# Recognition of a GrpB-like protein by a nanobody

The target was a GrpB-like predicted nucleotidyltransferase (UPF0157 family) from Rhizobium esperanzae: MDSVFRIVSHDCDEFRRERERLFIEVRNVTPVGLLLEVGSTAVPGLIGKEDIDFALIVPADQFVVARADLDKSFQRDGQQLSNFQYQGYVLPSKFDAAVQLTIRGSKFDTFQNFVSKMRRSPSLRRAYNKLKLEWDGKPMDEYRVAKRKFIEDVL

The starting binder was a nanobody (VHH): DVQLQESGGGSVQAGGSLTLSCTASGLYARYYIMGWYRQAPGKERELIATITNSGSIKYKDSVQGRFIITRDNTGDNTKSTVTLQMNRLKPEDTAVYYCNTYRQRTGTQTWGQGTRVTVSS

In silico complex, binder last:
């Protein structure tokens, strides 16, 4: 691995309106499950607000229906994990936008818990921002290892 | 995945200019952070310039003001082309230049085959 991590943060009305538009678009496609914005954009005070991330959390008996609904309108993200408990989708946008379909309570259902803990703890938010600042300009694969460890320690 | 096609490069005397081009093709091409790295003989590969899908740019200090990276995402949404205009070239700019694409969401990256740039004193 040789790519370098760069902090990218969008702070513009276009980015905010696109996040709002995409939320509505996903809700129009499927009525089931809990749809949440997740990732850095869901936590005030975090830097690195580059990607648009949603989680769609469904009961196990609704996974197949939700997946069928999403398949009608969105393309599965072939660069992400895909199985019977998790399916990522690309949301058409000028920004890298995705919805992660997960079964409630499964090992993939971690997005809401992470966001909640980050929202409740200023010290965790400061630590995550510090991690990003320390890795800015350094090898991306090493950053992703450090990021994964940080997330695991929070969960 | 994306496919990369590089062009440009060659030999030039100190003070001259060269332009490198890299086109990424594929479903995710418009989302990638793109840029150039270079590797001189016996040295580590180093990042020269990056440009995001939204146009945010960073340069290595030693090329700031001499190199200009630009990106064209217009037209076909499955293609993205970046151009590196290298001005006031110096012998220490001699290297193989590699186009790179990186998708932060997934960690997916793709490297070009490399384009040789030689700057004679």
């Amino acid at each position: 691995m040789d790519s370098v991590f760069r902090i990218v943060s969008h702070d513009c009305d276009e980015f905010r309106r696109e996040r709002e538009r995409l939320f509505i678009e996903v809700r129009n496609v499927t009525p089931v499950g809990l749809l949440l914005e997740v990732g850095s954009t869901a936590v005030p005070g975090l830097i690195g607000k580059e990607d648009i991330d949603f989680a769609l959390i469904v009961p196990a008996d609704q996974f197949v229906v939700a997946r069928a609904d999403l398949d009608k309108s969105f393309q599965r993200d072939g660069q992400q994990l895909s199985n019977f408990q998790y399916q990522g989708y690309v949301l058409p946008s000028k920004f890298d936008a995705a919805v992660q379909l997960t079964i409630r309570g499964s090992k993939f259902d971690t997005f809401q818990n992470f966001v909640s803990k980050m929202r409740r703890s200023p010290s965790l938010r400061r630590a995550y921002n510090k991690l990003k600042l320390e890795w800015d300009g350094k090898p991306m694969d090493e950053y992703r290892v450090a990021k994964r460890k940080f997330i695991e320690d929070v969960l | 995945d994306v496919q990369l096609q590089e062009s440009g490069g060659g030999s030039v005397q100190a003070g001259g200019s060269l332009t490198l081009s890299c086109t990424a093709s594929g479903l995710y091409a418009r989302y990638y952070i793109m840029g150039w790295y270079r590797q001189a003989p016996g040295k580590e590969r180093e990042l020269i310039a990056t440009i995001t899908n939204s146009g945010s740019i960073k340069y290595k200090d030693s090329v700031q003001g001499r190199f200009i990276i630009t990106r064209d995402n217009t037209g076909d949404n499955t293609k993205s082309t970046v151009t590196l205009q290298m001005n006031r070239l110096k012998p220490e700019d001699t290297a193989v230049y590699y186009c790179n694409t990186y998708r932060q969401r997934t960690g997916t990256q793709t490297w070009g085959q490399g384009t040789r740039v030689t700057v004679s004193s």

The site was largely acidic and rich in loops. The binder's CDR3 loop set R103 and R105 among target aspartates D53, D77 and D96, with neighbouring residues against target Q79. CDR1 covered target V90 and F95, CDR2 approached target R6, and the framework met the target's N-terminus.

Residues are numbered sequentially along each chain, not by an antibody scheme. All structures and binding effects here were computed rather than measured, and are at best plausible estimates. Each variant was made from, and compared with, the best design so far, called the parent sequence.

## 1. Y31W, K58P and Q104A

Binder Y31 lay against target V90, F95 and D96, and binder K58 beside the like-charged target R6. In CDR3, Q104 touched target F5 and hydrogen-bonded to target E50.

The variant was predicted to bind worse and was dropped. It had no reliable pose to inspect, but alanine's inability to bond to E50, or crowding by tryptophan, may have outweighed any relief of charge repulsion.

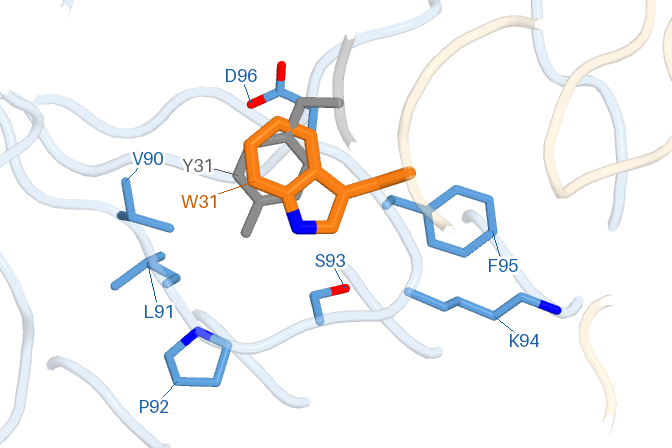
Y31W near target V90, F95 and D96, with the old side chain gray, the new one orange and target residues blue. In every panel, a dashed line is a polar contact in that particular model; only those that persist from model to model count as bonds in the text.

## 2. Y28L and Q104R

Y28 in CDR1 hydrogen-bonded to target D77 and the G78 backbone and touched target Q79 and V90. Binder Q104 met target F5 and E50.

Predicted binding was about the same, so the parent sequence stayed. L28 touched only V90, while R104 formed salt bridges with target E50 and D51. These may have been offset by losses, including binder R105's bond to the target I52 backbone.

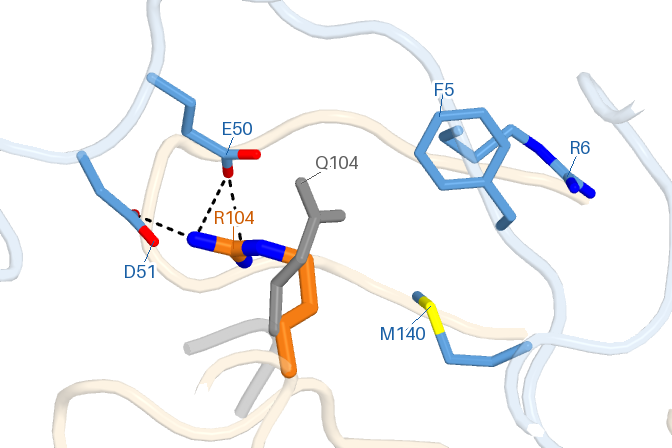
Q104R among target F5, E50, D51 and M140.

## 3. Y28V, Y102L and T108Y

Binder Y28 spanned target D77, Q79 and V90. In CDR3, Y102 rested on target S3 and M140, and T108 on target Q79.

This combination was predicted to bind better and became the parent sequence. V28 retained only V90, L102 and Y108 kept their predecessors' partners, and binder N77 gained a hydrogen bond to the target S93 backbone. Leucine may have fitted the nonpolar methionine better, or tyrosine covered Q79 more fully, but no mutation could be credited alone.

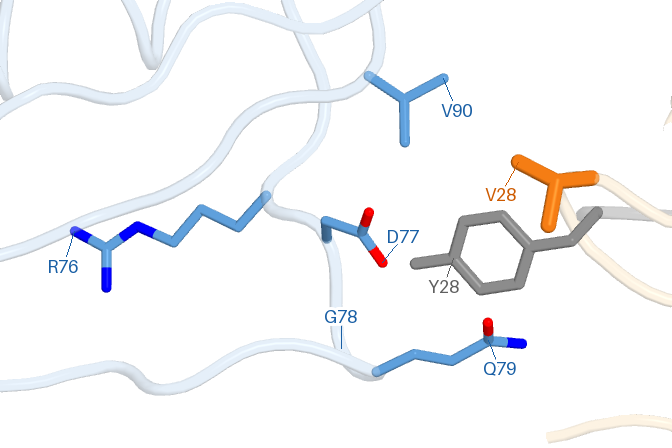
Y28V beside target D77, Q79 and V90.

## 4. L27I, I51L and Q109R

L27 in CDR1 touched target Q75 and V90, and I51 in CDR2 grazed target R6. Q109 in CDR3 contacted target D2 and hydrogen-bonded to the target S3 backbone.

Predicted binding worsened, and the mutations were discarded. R109 formed salt bridges with target D2 and D141 but left S3, I27 lost V90, and L51 made no lasting contact. Charge pairs must compete with water and perhaps did not repay these losses.

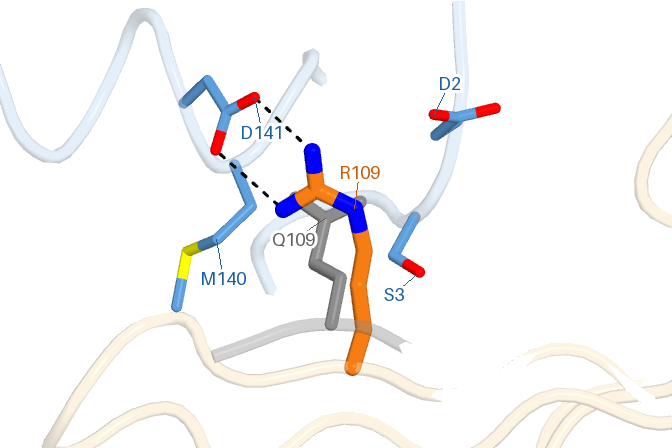
Q109R with target D2, S3 and D141.

## 5. T52D, I57E and T106Q

In CDR2, T52 lay against target R6 and V8, and I57 brushed R6. T106 in CDR3 hydrogen-bonded to target Q79 and touched target Q80.

The variant was predicted to bind far worse, with no dependable pose, and was rejected. Despite the nearby R6, extra negative charge may have suited this acidic site poorly, and glutamine may have been too long for the threonine's place.

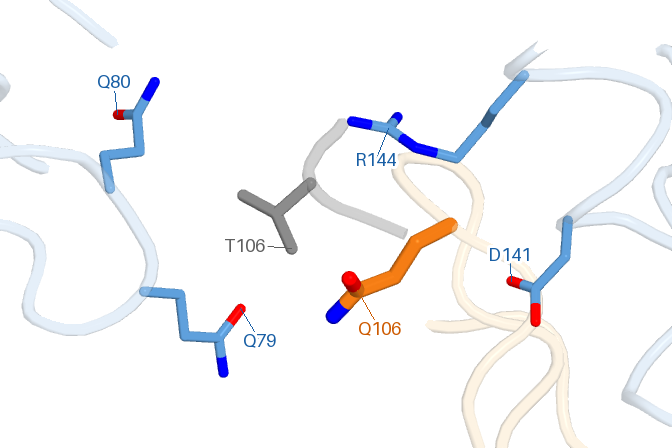
T106Q, laid onto the parent's pose, near target Q79, Q80 and R144.

## 6. V28Y and T106S

Binder V28 touched target V90, while binder T106 sat against target Q79 and Q80.

Predicted binding fell sharply, and the parent sequence stood. No trustworthy complex emerged. Serine keeps threonine's hydroxyl but lacks the methyl group that adds packing and restricts the backbone. Since the starting design had accommodated Y28, suspicion fell mainly on T106S.

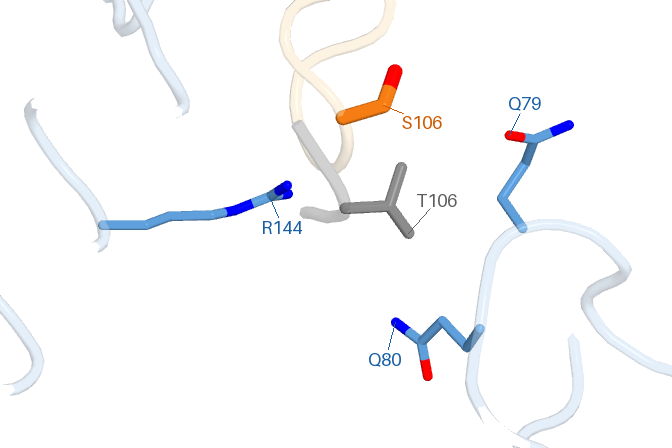
T106S beside target Q79, Q80 and R144.

## 7. Y31A and R103N

Binder Y31 hydrogen-bonded to the target backbone at S93 and F95. Binder R103 formed salt bridges with target D77 and D96.

The pair was predicted to bind far worse and was not kept. Its placement was uncertain, but removing both an aromatic ring and a complementary charge plausibly loosened the hold around D96.

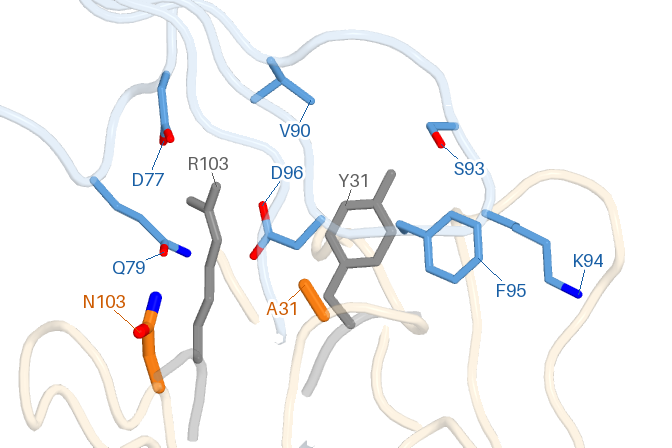
Y31A and R103N on the parent's pose, with target D77, S93, F95 and D96.

## 8. R105E and Y108H

Binder R105 paired with target D51, D53 and D96 and bonded to the target backbone at I52 and D96. Binder Y108 leaned on target Q79.

Much worse predicted binding ruled this variant out, and no pose was convincing. Glutamate would probably be repelled by the clustered aspartates, although the histidine's share could not be separated.

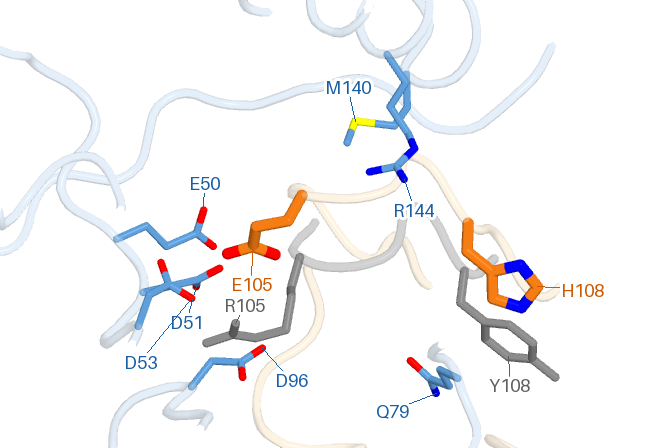
R105E and Y108H on the parent's pose, with target D51, D53, Q79 and D96.

## 9. L102Y and T106S

Binder L102 contacted target S3 and M140, and binder T106 contacted target Q79 and Q80.

The variant was predicted to bind far worse and was set aside. Y102 kept those partners and added target M1, while S106 still bonded to Q79 but lost Q80. Binder Y37 also lost its bond to the target V4 backbone. These modest shifts hardly explained so large a drop, though T106S was again involved.

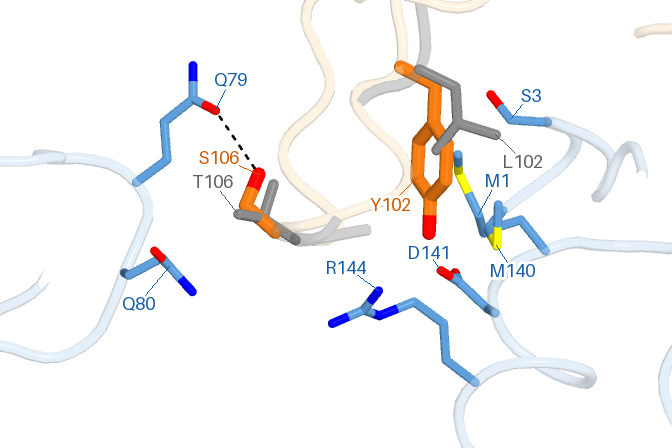
L102Y and T106S with target M1, S3, Q79, Q80 and M140.

## 10. Y31K and R103T

Binder Y31 rested on target F95 and D96, and binder R103 bridged target D77 and D96.

The prediction was for far worse binding, leaving the parent sequence unchanged. No reliable geometry was obtained. Net charge was preserved, which suggested that the position of the charge, or the shapes of these side chains, mattered more than the total.

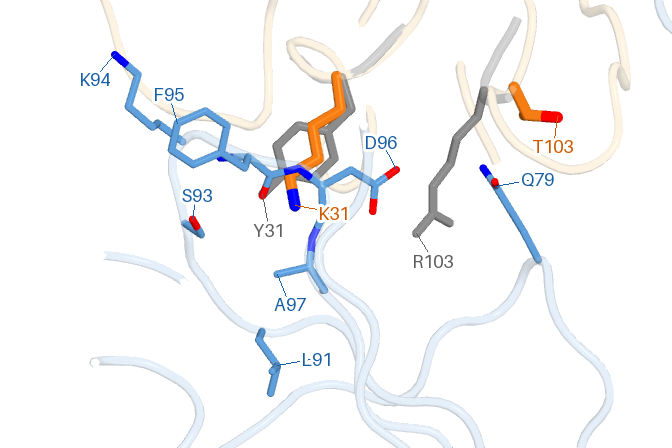
Y31K and R103T on the parent's pose, near target Q79, F95 and D96.

## 11. V28Y and G107N

Binder V28 lay on target V90, and G107 in CDR3 only just reached target R144.

This variant was predicted to bind better and became the parent sequence. Y28 still touched V90, whereas N107 hydrogen-bonded to target D141 and rested against R144. Binder R30 and K58 also gained contacts with target K94 and G137, respectively. The asparagine's reach to the target helix was the likelier benefit, though it was not tested alone. The result also made Y28 a less likely culprit in variant 6.

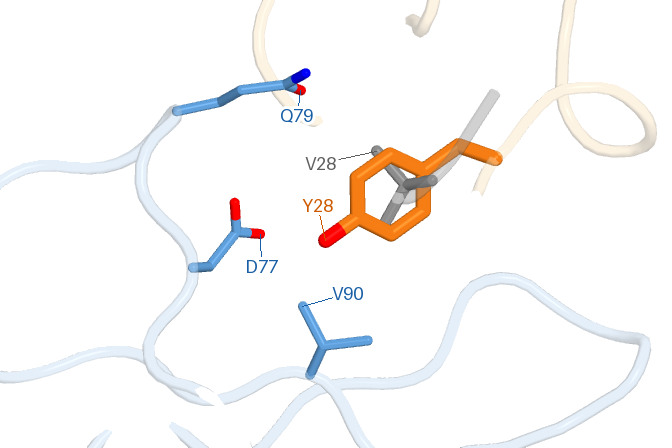
V28Y near target D77, Q79 and V90.

## 12. R30K and T106G

R30 in CDR1 touched the like-charged target K94, and binder T106 engaged target Q79 and Q80.

The variant was predicted to bind worse and was dropped. K30 had no persistent partner, and G106 merely grazed Q79. Binder Y28 left target V90, and binder Y31 lost its bonds to the target backbone, so the cost may have been spread over both loops.

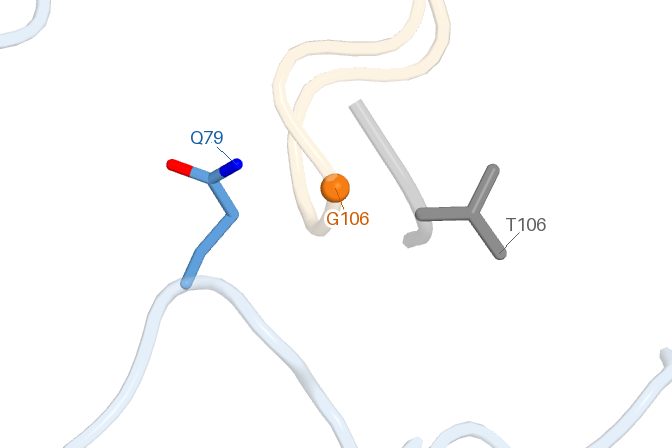
T106G beside target Q79, with the old binder laid onto the new pose.

## 13. I33W, N100R and R105N

I33 in CDR1 touched target R6. In CDR3, N100 hydrogen-bonded to target S3, and R105 sat among target D51, D53 and D96.

Binding was predicted to be far worse, and nothing was retained. No pose was dependable, but asparagine lacks the reach and charge for R105's salt bridges, and the larger residues at 33 and 100 may have crowded the interface.

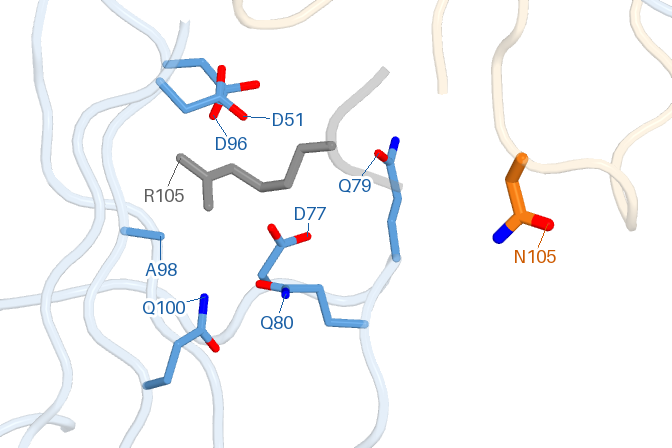
R105N on the parent's pose, near target D51, D96 and A98.

## 14. T50I, S56Y and T106P

In CDR2, T50 and S56 hydrogen-bonded to target R6, as binder T106 did to target Q79.

This set was predicted to bind much worse and was discarded, with its placement unresolved. Each mutation replaced a small hydroxyl-bearing residue, probably disrupting those bonds, and proline may also have distorted CDR3.

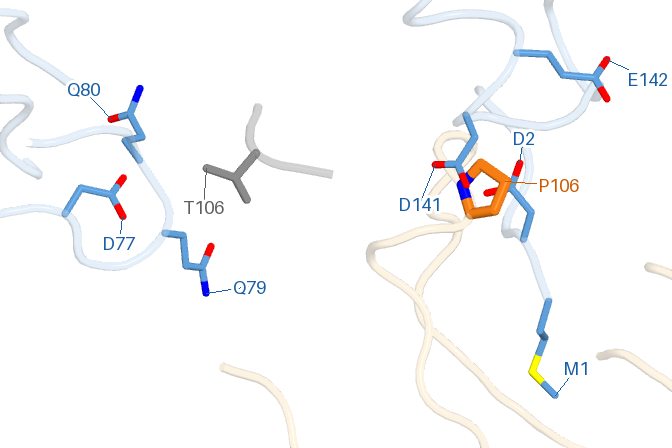
T106P on the parent's pose, with target Q79, Q80 and D141.

## 15. R30P, N53T and R105S

Binder R30 met target K94, and N53 in CDR2 skimmed target V8 and H10. Binder R105 engaged target D51, D53 and D96.

The parent sequence stayed, as the variant was predicted to bind far worse and could not be placed reliably. Loss of R105's salt bridges was a likely cause, consistent with variants 8 and 13, although proline could also have strained CDR1.

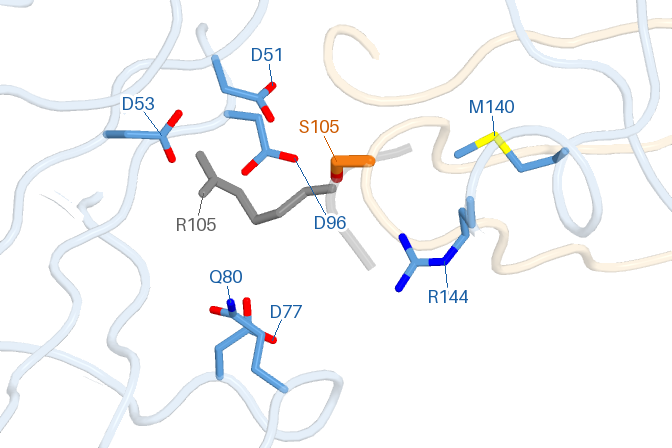
R105S on the parent's pose, among target D51, D53 and D96.

## 16. A29G, L102Y and T106S

A29 in CDR1 had no stable target partner. Binder L102 touched target S3 and M140, and binder T106 touched target Q79 and Q80.

Predicted binding was far worse, and the variant was rejected. Y102 kept the same partners, while S106 again held Q79 without Q80. G29 brushed target V90, which binder Y28 left, and binder R30 moved to target D77. This CDR1 rearrangement may have contributed, but the CDR3 pair had fared badly without A29G in variant 9.

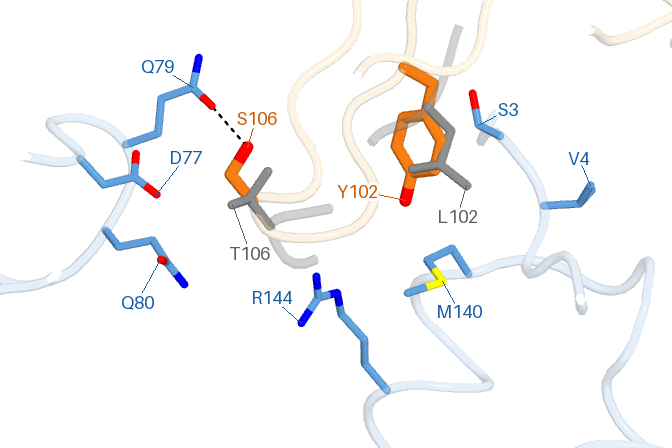
L102Y and T106S near target S3, Q79, Q80 and M140.

## 17. N100V and T106V

Binder N100 and T106 hydrogen-bonded to target S3 and Q79, respectively.

The variant was predicted to bind far worse and was not kept. V100 made no consistent contact, and V106 lay on target V90, which binder Y28 had left. Valine has threonine's shape without its hydroxyl, so the lost polar bonds may have been holding the loops in register.

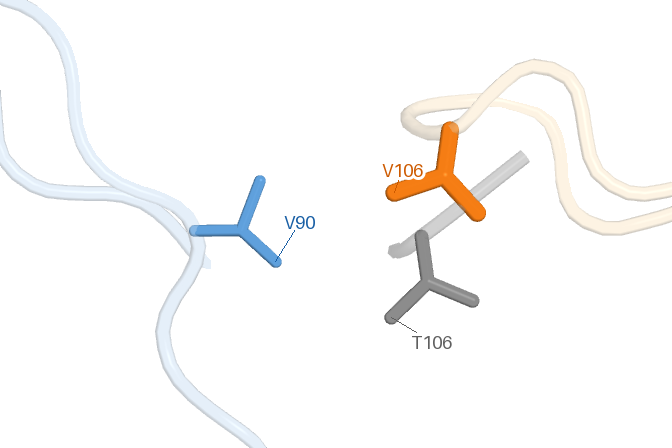
T106V beside target V90, with the old binder laid onto the new pose.

## What the target wants from a binder

The best design was variant 11, predicted to bind far better than the start. It carried Y102L, G107N and T108Y, with position 28 restored to tyrosine.

Final sequence: DVQLQESGGGSVQAGGSLTLSCTASGLYARYYIMGWYRQAPGKERELIATITNSGSIKYKDSVQGRFIITRDNTGDNTKSTVTLQMNRLKPEDTAVYYCNTLRQRTNYQTWGQGTRVTVSS

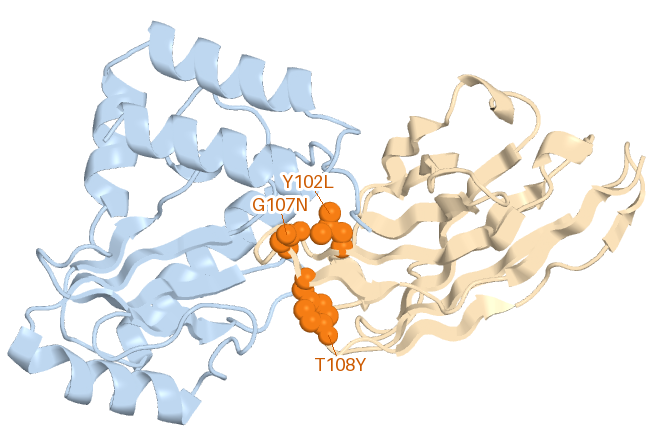
The final complex, with the target pale blue, the binder pale orange and side chains differing from the start as orange spheres.

The predictions favor an interface centred on CDR3, with arginines at binder positions 103 and 105 facing target D51, D53, D77 and D96. They favor threonine at 106, whose hydroxyl and methyl together appeared to suit target Q79 and Q80. Every variant replacing it fared worse, though each carried other mutations too. Nearby, the favored combination was leucine at 102 against target M140, asparagine at 107 reaching target D141, and tyrosine at 108 over target Q79.

Around this core, the predictions support keeping binder Y31 on the target's S93 to D96 loop, small hydroxyl side chains at binder 50 and 56 for target R6, and amides at binder 100 and 109 for target S3. Binder position 28 appeared more tolerant, meeting target V90 with valine, leucine or tyrosine.

The predictions disfavor removing the CDR3 arginines, adding acidic residues, or exchanging small hydrogen-bonding side chains for bulky or nonpolar ones. Extra positive charge was not enough either: variants that gained salt bridges at binder 104 or 109 while losing other contacts were not predicted to bind better.